# Antibody recognition of a Streptomyces isochorismatase

The binder covers an acidic stretch of loops and short helices on an isochorismatase from Streptomyces. Aspartates and glutamates dominate this surface, alongside a tyrosine and a patch of valine and leucine side chains.

Target sequence: MAMTLAQLRNDVADVLGEDPADIPDDENLVDYGLDSVRLMSLAGRWNRDHGIEVAVTDLSEEPALEKWAVLLGVTG

Starting antibody Fv: VH: EVQLVESGGDLVKPGGSLKLSCAASRFDEDVIVESWVRQTPDKRLEWVATIRKSGSRKYYPDSVKGRFTISRDNAKNTLYLQMSSLRSEDTAMYYCARFARGALEYWGQGTSVTVSS VL: DVVMTQTPLSLPVSLGDQASISCRSSQSFLDILAGNRLHWYLQKPGQSPKVLMYKVSERASGVSDRFSGSGSGTDFTLKISRVEAEDLGVYFCSQVLYLQYTFGAGTKLELK

The predicted pose of the binder on its target:
């Protein structure tokens, strides 16, 4: 099942413990509390819930919502 | 260029209260995190409060927790710091600042608070 | 709580000198993703602080390549290859963790 942009934002907000409105679109999520543990949790969730196989290293190169939307094939 | 302008600094007696304001020269929907930082007379910088855009999370150091409340009015594009139970060690120049790129990238000019008998 | 210790607190120089400012954190936070979240600020006389360096070594826009930052873990250094009059002021290191900030006491760069 394809992931939506809303699902992506909500998953990120959930692992950070933040309101979805407080997740920037184009800034580095590390500056907003993302760390390697939370990143691995997201990757596992997306594999389990959507069948997405994405390398943690690819997610970590530019950990921003907009970049992840492209990498994950997010649909509207 | 964004300009941040603090106001509301004053001379107050110990135990008093004061509310500081920070107005931005223009609205910026992309601002997610704002903070207050103070500079004491010995020129040391001390962070005193942070708020996220939604207002859902507020952060304070132990030195001001329970006495200071950060808030914002998104409709007015204004950040506030409500200070109560003021002490002489709260005497400082108070700056508002906006977070970007992992740091406090934009700072106002400051507003002076003096707590003295 | 994280304590940031800067040395020296006062650094008298002549124009053209090299300058070196150290910052030590009481706590090491090393995360392979997060890296080092150590920043440098400069406060020139009569002005508000301004970001000089992001994340140890990334110069802010408009900052001369005479400035360089290095370090990791608990020990960080800011270097100025040739001090100019516009560099005078107070330098602060700062670490941020979960949007909570700690500043060093500052290093005043001043003329001899």
């Amino acid at each position: 099942m394809a992931m939506t942009l809303a699902q992506l934002r909500n998953d990120v907000a959930d692992v950070l413990g933040e309101d979805p409105a407080d997740i920037p679109d184009d800034e580095n999520l590390v500056d907003y509390g993302l760390d390697s543990v939370r990143l691995m949790s997201l990757a596992g969730r997306w594999n389990r819930d959507h069948g997405i196989e994405v390398a943690v290293t690819d997610l970590s190169e530019e950990p921003a919502l907009e970049k992840w939307a492209v990498l994950l094939g997010v649909t509207g | 260029e964004v300009q941040l302008v603090e106001s509301g600094g004053d001379l107050v007696k110990p135990g008093g209260s004061l509310k500081l304001s920070c107005a931005a020269s223009r609205f910026d929907e992309d601002v997610i995190v704002e903070s207050w930082v103070r500079q004491t007379p010995d020129k040391r910088l001390e962070w005193v409060a942070t708020i996220r855009k939604s207002g859902s999370r507020k952060y304070y150091p132990d030195s001001v927790k329970g006495r200071f409340t950060i808030s914002r009015d998104n409709a007015k594009n204004t950040l506030y710091l409500q200070m109560s139970s003021l002490r002489s060690e709260d005497t400082a120049m108070y700056y508002c600042a906006r977070f970007a790129r992992g740091a406090l990238e934009y700072w106002g000019q400051g507003t002076s608070v003096t707590v003295s008998s | 709580d994280v304590v940031m210790t800067q040395t020296p607190l006062s650094l008298p120089v002549s124009l053209g000198d090299q300058a070196s400012i150290s910052c030590r954190s009481s706590q090491s936070f090393l995360d392979i993703l997060a890296g080092n979240r150590l920043h440098w600020y400069l406060q020139k006389p009569g002005q508000s602080p301004k970001v000089l360096m992001y994340k140890v070594s990334e110069r802010a826009s408009g900052v001369s390549d005479r400035f360089s930052g290095s370090g990791s873990g608990t020990d960080f250094t800011l270097k100025i290859s040739r001090v100019e009059a516009e560099d005078l002021g107070v330098y602060f290191c700062s670490q941020v963790l979960y949007l909570q900030y700690t500043f060093g006491a500052g290093t005043k760069l001043e003329l001899k």

Every structure and binding effect described here is computed, and none is measured. Residues are numbered sequentially along each chain, without an antibody numbering scheme.

At the start, the second heavy-chain loop (CDR-H2) faces target Glu18, Asp19 and Asp22, while heavy-chain Ile32, Val33 and Phe99 lie against target Tyr32. Light-chain Leu33 covers the patch around target Val30, Leu34 and Leu39, and light-chain Lys55 forms a salt bridge with target Asp31.

1. The first variant makes the heavy-chain changes Arg52Thr, Lys53Arg and Ala100Lys. Arg52 lies against target Asp22 and pairs with Glu18, Lys53 hydrogen-bonds to Asp22 through its backbone, and Ala100 grazes target Glu27. The sequence containing these changes is predicted to bind more tightly and becomes the best design so far. Thr52 hydrogen-bonds to Asp22, Arg53 adds a bond to the backbone of target Ala21, and Lys100 forms a salt bridge with Glu27. A short hydroxyl donor and a new positive charge plausibly suit these carboxylates, though their shares cannot be separated.

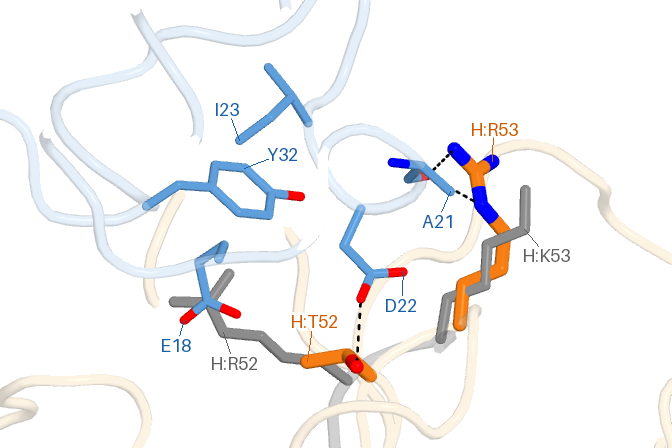
Heavy-chain Arg52Thr and Lys53Arg near target Glu18, Ala21, Asp22 and Tyr32, with old side chains gray, new ones orange and target residues blue. Dashes in these pictures mark polar contacts in a single prediction; the text counts only contacts that most of the models share.

2. Light-chain Ile32Phe and Leu99Phe replace residues that only brush target Ser36 and Glu18, respectively. The modelled interface is better than that of the best design so far, and both changes are kept. Phe32 rests on Ser36 and Phe99 on target Tyr32. Light-chain Ala34 also reaches target Val30, while heavy-chain Lys100 stops packing against Glu27. The larger rings probably fill space that the aliphatic side chains leave open.

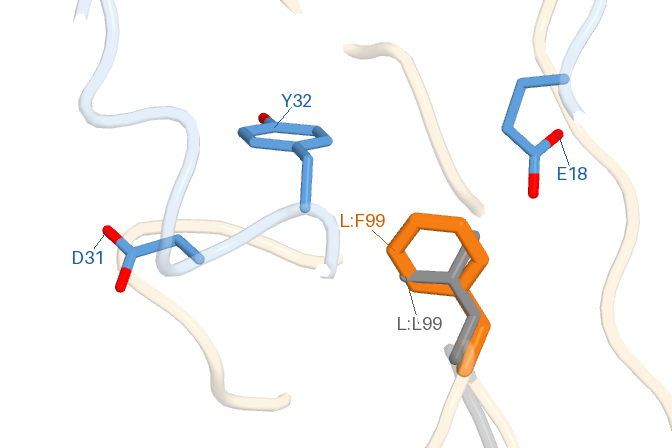
Light-chain Leu99Phe with target Glu18, Asp31 and Tyr32.

3. Heavy-chain Thr52Glu and Tyr59Ser are combined with light-chain Phe32Asn. The old residues hydrogen-bond to target Asp22, hydrogen-bond to Glu18 and pack against Ser36, respectively. Introduced into the best design so far, the changes produce a large predicted loss in binding and are dropped. No reliable complex emerges. Glu52 would put a carboxylate beside Glu18 and Asp22, so repulsion is one possible cause.

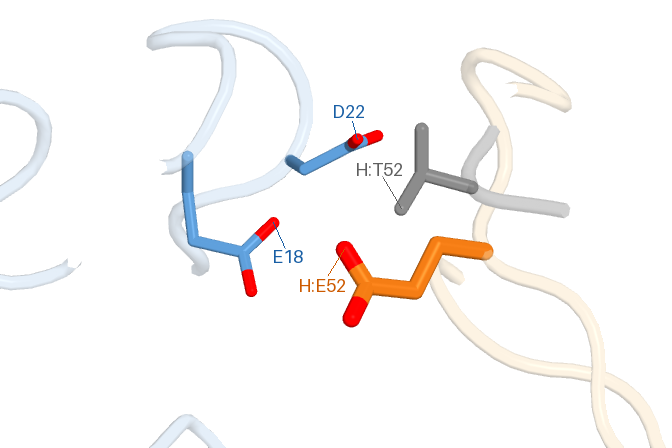
Heavy-chain Thr52Glu with target Glu18 and Asp22.

4. Heavy-chain Glu34Met alters a residue with no lasting target contact, and heavy-chain Arg101Lys one that skims target Asp31. The sequence containing both is predicted to bind about as tightly as before, and neither is adopted. Met34 makes no stable contact either, while Lys101 keeps the positive charge and the faint touch. Little changes at the interface, which fits the result.

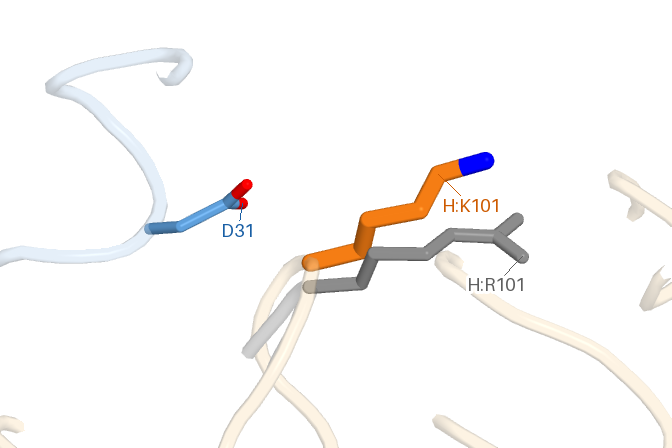
Heavy-chain Arg101Lys with target Asp31.

5. This variant joins heavy-chain Gly102Arg with light-chain Tyr98Ser and Phe99Tyr. Gly102 lightly touches target Asp31, Tyr98 packs and hydrogen-bonds with target Arg38, and Phe99 lies on target Tyr32. Its interface is predicted to be far worse than that of the best design so far, which stands. The binder finds no dependable placement. Crowding by Arg102 or an awkwardly buried hydroxyl on Tyr99 could contribute, but neither is isolated.

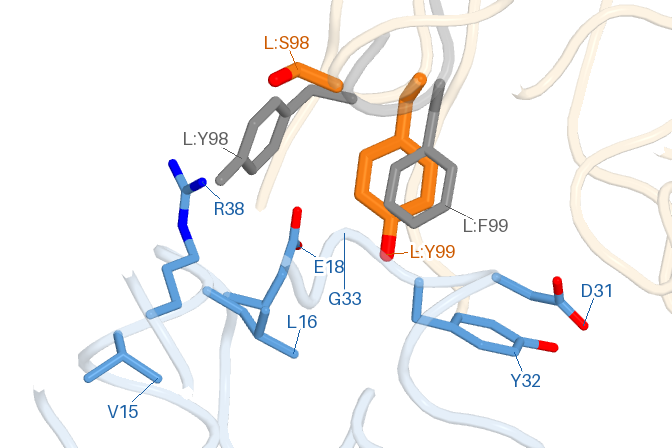
Light-chain Phe99Tyr and Tyr98Ser laid onto the earlier design's pose, with target Glu18, Asp31, Tyr32 and Arg38.

6. Heavy-chain Ser54Asp and Ser56Asp accompany light-chain Phe99Tyr. Ser54 packs against target Asp19 and hydrogen-bonds to Asp22, Ser56 grazes both, and Phe99 contacts target Tyr32. Together the changes cause a large computed loss in binding and are discarded. Again the complex is too uncertain to read. Replacing hydroxyl donors with carboxylates beside aspartates is probably repulsive, although Tyr99, shared with variant 5, may also matter.

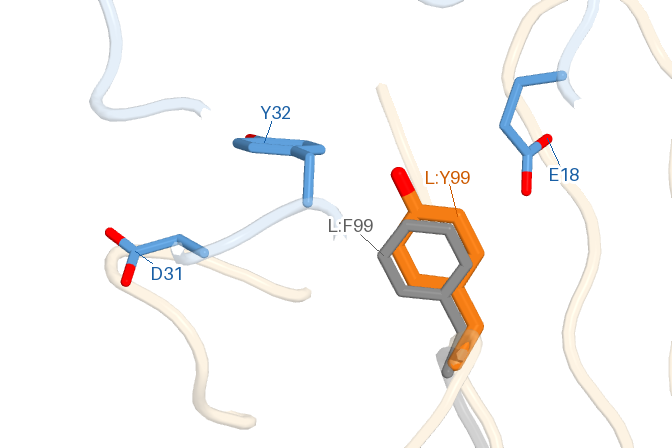
Light-chain Phe99Tyr laid onto the earlier design's pose, with target Glu18, Asp31 and Tyr32.

7. Heavy-chain Tyr59Phe removes a hydroxyl bonded to target Glu18, and light-chain Phe32Pro replaces the ring resting on target Ser36. The resulting sequence is expected to bind with roughly unchanged tightness and is not taken forward. Phe59 loses contact, but heavy-chain Arg57 forms a salt bridge with Glu18, perhaps compensating. Heavy-chain Lys100 packs against target Glu27 again. Pro32 still meets Ser36, suggesting that this position need not be aromatic.

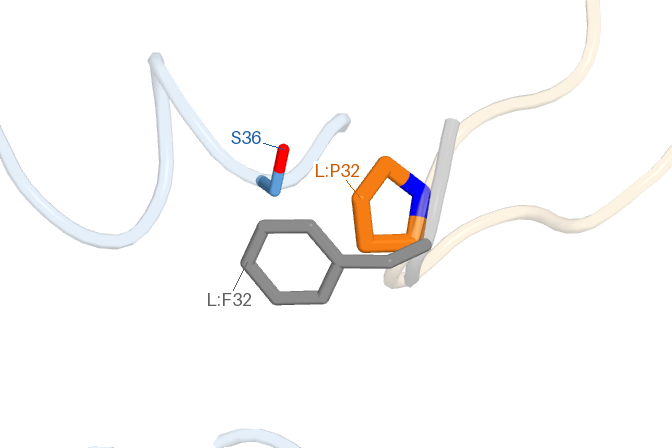
Light-chain Phe32Pro with target Ser36.

8. Heavy-chain Thr52Lys is paired with light-chain Arg37Met. Thr52 hydrogen-bonds to target Asp22, and Arg37 to the backbone of target Val30 and Leu34. The modelled interface is much poorer than that of the best design so far, and the pair is set aside. The binder shifts: Lys52 pairs with target Glu18, Met37 makes no stable contact, and heavy-chain Ile32 leaves target Asp22, Pro24 and Tyr32. Heavy-chain Arg53 gains a salt bridge to Asp22, but the new charge pairs apparently cannot repay the lost hydrogen bonds and packing.

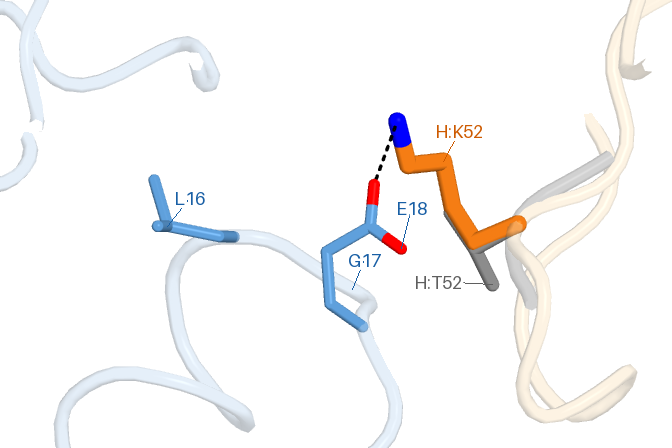
Heavy-chain Thr52Lys, with the old binder laid onto the new pose, near target Leu16, Gly17 and Glu18.

9. Heavy-chain Asp30Ser and Arg101Asp come with light-chain Tyr98Asn. Asp30 and Arg101 just reach target Glu27 and Asp31, respectively, and Tyr98 engages target Arg38. Introducing them lowers predicted binding, so they are not kept. Ser30 remains marginal, Asn98 has no lasting contact, and light-chain Ala34 leaves target Val30. Asp101 sits close to both Glu27 and Asp31, making repulsion a likely contributor.

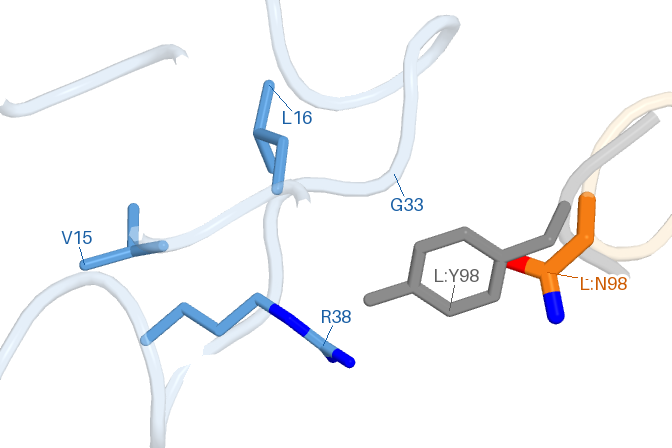
Light-chain Tyr98Asn with target Val15, Leu16, Gly33 and Arg38.

10. The changes are heavy-chain Ser56Trp and light-chain Arg37Ile and Tyr98Ile. Ser56 skims target Asp19 and Asp22, Arg37 bonds to the backbone of target Val30 and Leu34, and Tyr98 contacts target Arg38. This sequence is predicted to bind more loosely and is dropped. Trp56 leans on Asp19, Ile37 only brushes Val30, and Ile98 loses contact. Isoleucine cannot replace arginine's hydrogen bonds, and a bulky ring against a carboxylate probably offers little in return.

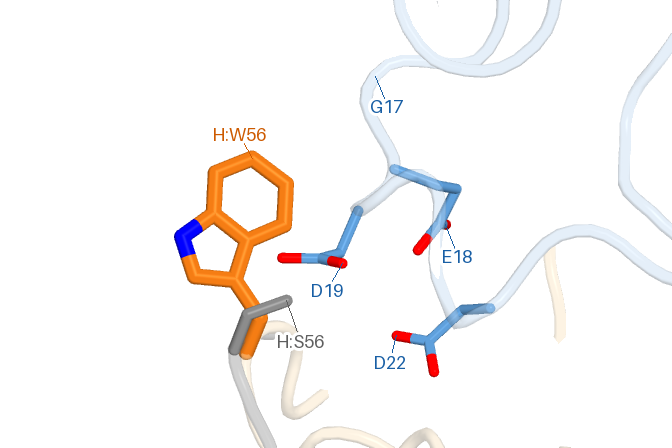
Heavy-chain Ser56Trp with target Gly17, Glu18, Asp19 and Asp22.

11. Heavy-chain Ser56Ile and Arg101His join light-chain Asp31His. Ser56 grazes target Asp19 and Asp22, and Arg101 grazes target Asp31. Light-chain Asp31 hydrogen-bonds to the side chain and backbone of target Ser36, despite lying near target Asp35. The computed interface is worse than that of the best design so far, which is retained. Ile56 packs against Asp19, His101 makes a backbone hydrogen bond with target Glu27, and His31 bonds to the backbone of target Leu34. Light-chain Leu33 loses target Ser36 and Ser60, so a rearranged loop may cost more than the relief of repulsion gains.

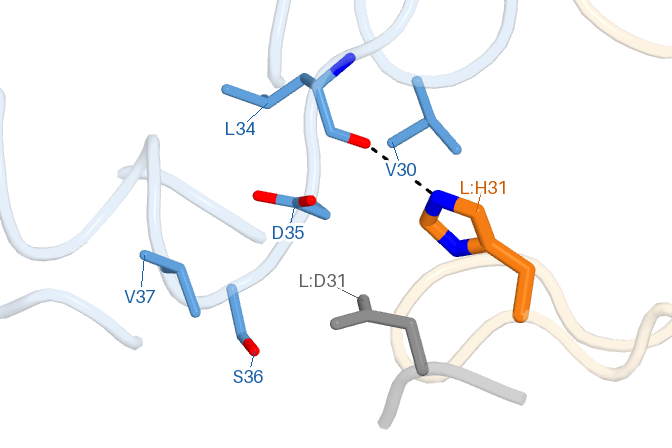
Light-chain Asp31His with target Val30, Leu34, Asp35 and Ser36.

12. Light-chain Asp31Asn and Arg37Met alter residues that hydrogen-bond to target Ser36 and to the backbone of target Val30 and Leu34, respectively. The pair produces a large predicted loss in binding and is discarded. No trustworthy arrangement is found. Met37 also appears in variant 8, which points toward the missing arginine without clearing Asn31.

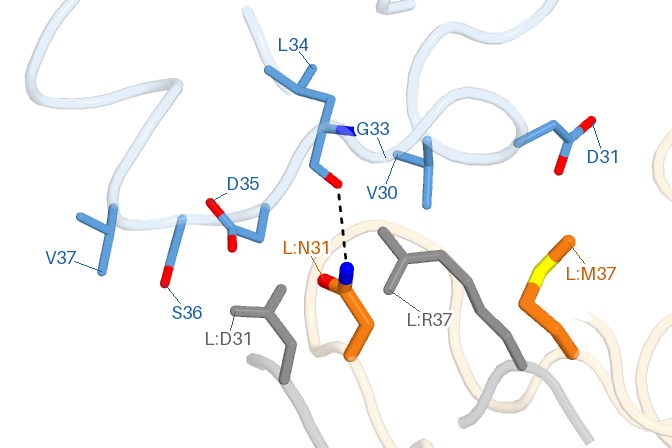
Light-chain Asp31Asn and Arg37Met with target Val30, Asp31, Leu34, Asp35 and Ser36.

13. This variant carries light-chain Leu33Ile, Arg37Asn and Phe99Leu. Leu33 covers the patch around target Val30, Leu34 and Leu39, Arg37 bonds to the backbone there, and Phe99 lies on target Tyr32. The sequence is predicted to bind far more loosely and is not kept. Ile33 preserves its predecessor's contacts, but Asn37 barely reaches the target and Leu99 leaves Tyr32. The lost backbone bonds and ring packing are the likelier causes.

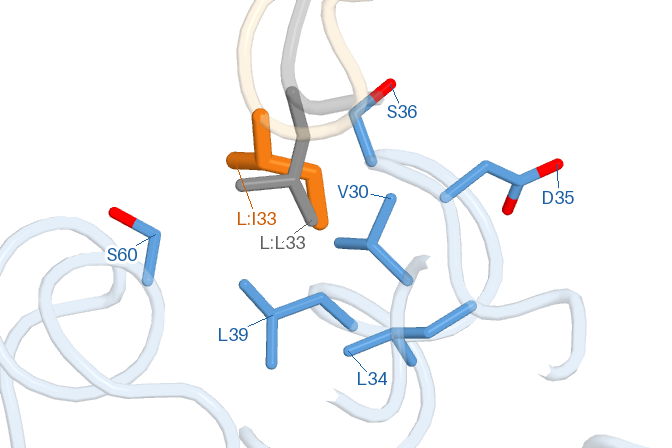
Light-chain Leu33Ile with target Val30, Leu34, Asp35, Ser36, Leu39 and Ser60.

14. Heavy-chain Asp30Glu and Arg101Val are combined with light-chain Phe99Ala. Asp30 and Arg101 lightly touch target Glu27 and Asp31, respectively, while Phe99 packs against target Tyr32. The interface is predicted to be far worse than that of the best design so far, and the changes are dropped. No convincing complex forms in the model. Alanine probably leaves a gap beside Tyr32, and valine removes a positive charge near acidic residues.

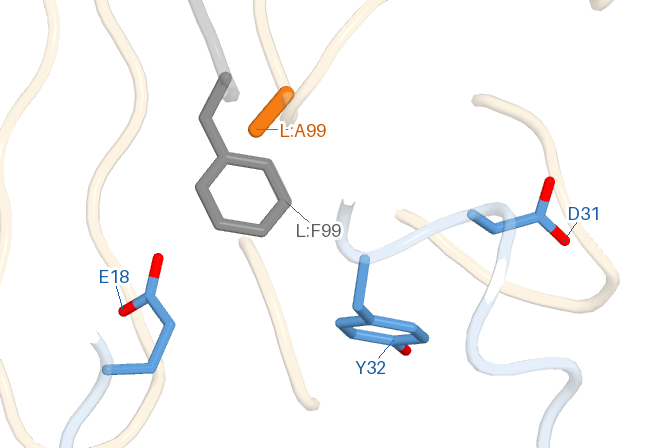
Light-chain Phe99Ala with target Glu18, Asp31 and Tyr32.

15. Light-chain Ala34Gly, Val56Ala and Tyr98Leu are made together. Ala34 rests on target Val30, Val56 has no stable contact, and Tyr98 packs and hydrogen-bonds with target Arg38. The changes produce a predicted gain in binding and are carried forward. Gly34 and Ala56 make no lasting contact, and Leu98 only grazes target Gly33, so their own contacts do not explain the gain. Elsewhere, heavy-chain Arg57 takes over target Glu18 from Tyr59, and light-chain Asp31 moves away from target Asp35. A resettled light-chain loop with less repulsion is one possible reason.

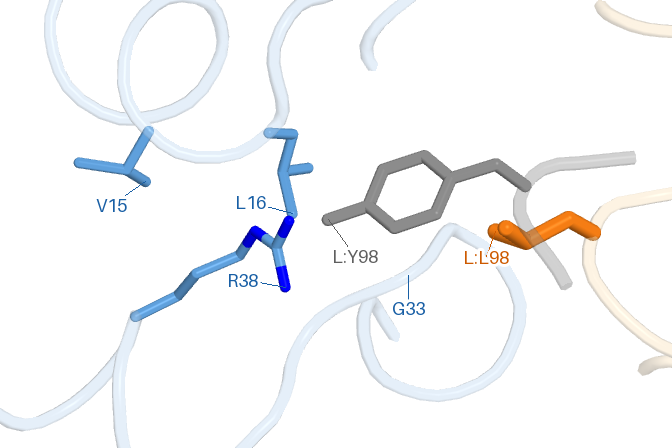
Light-chain Tyr98Leu with target Val15, Leu16, Gly33 and Arg38.

Variant 15 is the best design overall, combining the changes of variants 1, 2 and 15. It is predicted to bind far better than the start, with a confidently modelled interface.

Final sequence: VH: EVQLVESGGDLVKPGGSLKLSCAASRFDEDVIVESWVRQTPDKRLEWVATITRSGSRKYYPDSVKGRFTISRDNAKNTLYLQMSSLRSEDTAMYYCARFKRGALEYWGQGTSVTVSS VL: DVVMTQTPLSLPVSLGDQASISCRSSQSFLDFLGGNRLHWYLQKPGQSPKVLMYKASERASGVSDRFSGSGSGTDFTLKISRVEAEDLGVYFCSQVLLFQYTFGAGTKLELK

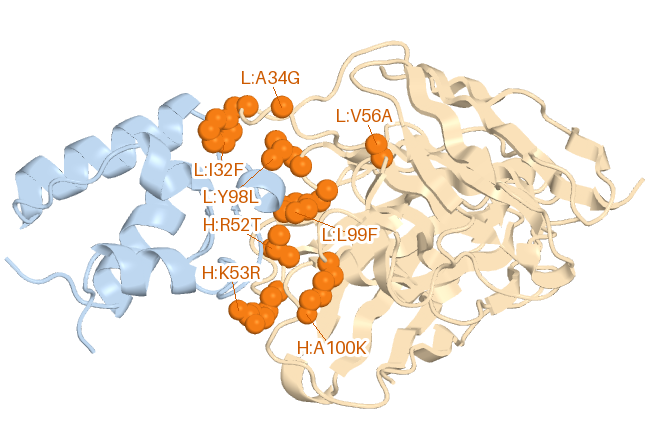
The final complex, with the target pale blue, the binder pale orange and side chains that differ from the start shown as orange spheres.

Around target Asp22, the predictions favor small hydroxyl donors at heavy-chain 52, 54 and 56. They favor positive side chains nearby: heavy-chain Arg53 at the Ala21 backbone, heavy-chain Arg57 at Glu18, heavy-chain Lys100 and Arg101 near Glu27, and light-chain Lys55 at target Asp31. Target Tyr32 is served by nonpolar packing from heavy-chain Ile32 and the Phe99 of each chain. The Val30, Leu34 and Leu39 patch takes a nonpolar side chain, finally light-chain Phe32, with Leu33 beside it on target Ser60. The bond from light-chain Tyr98 to target Arg38 appears dispensable.

The predictions disfavor new carboxylates at heavy-chain 52, 54, 56 and 101, and bulky residues at heavy-chain 56. Every variant replacing light-chain Asp31, Arg37 or Phe99 also fares worse, although Arg37 is not among the final design's main contacts. Because no change is tested alone, these preferences remain inferences from combinations.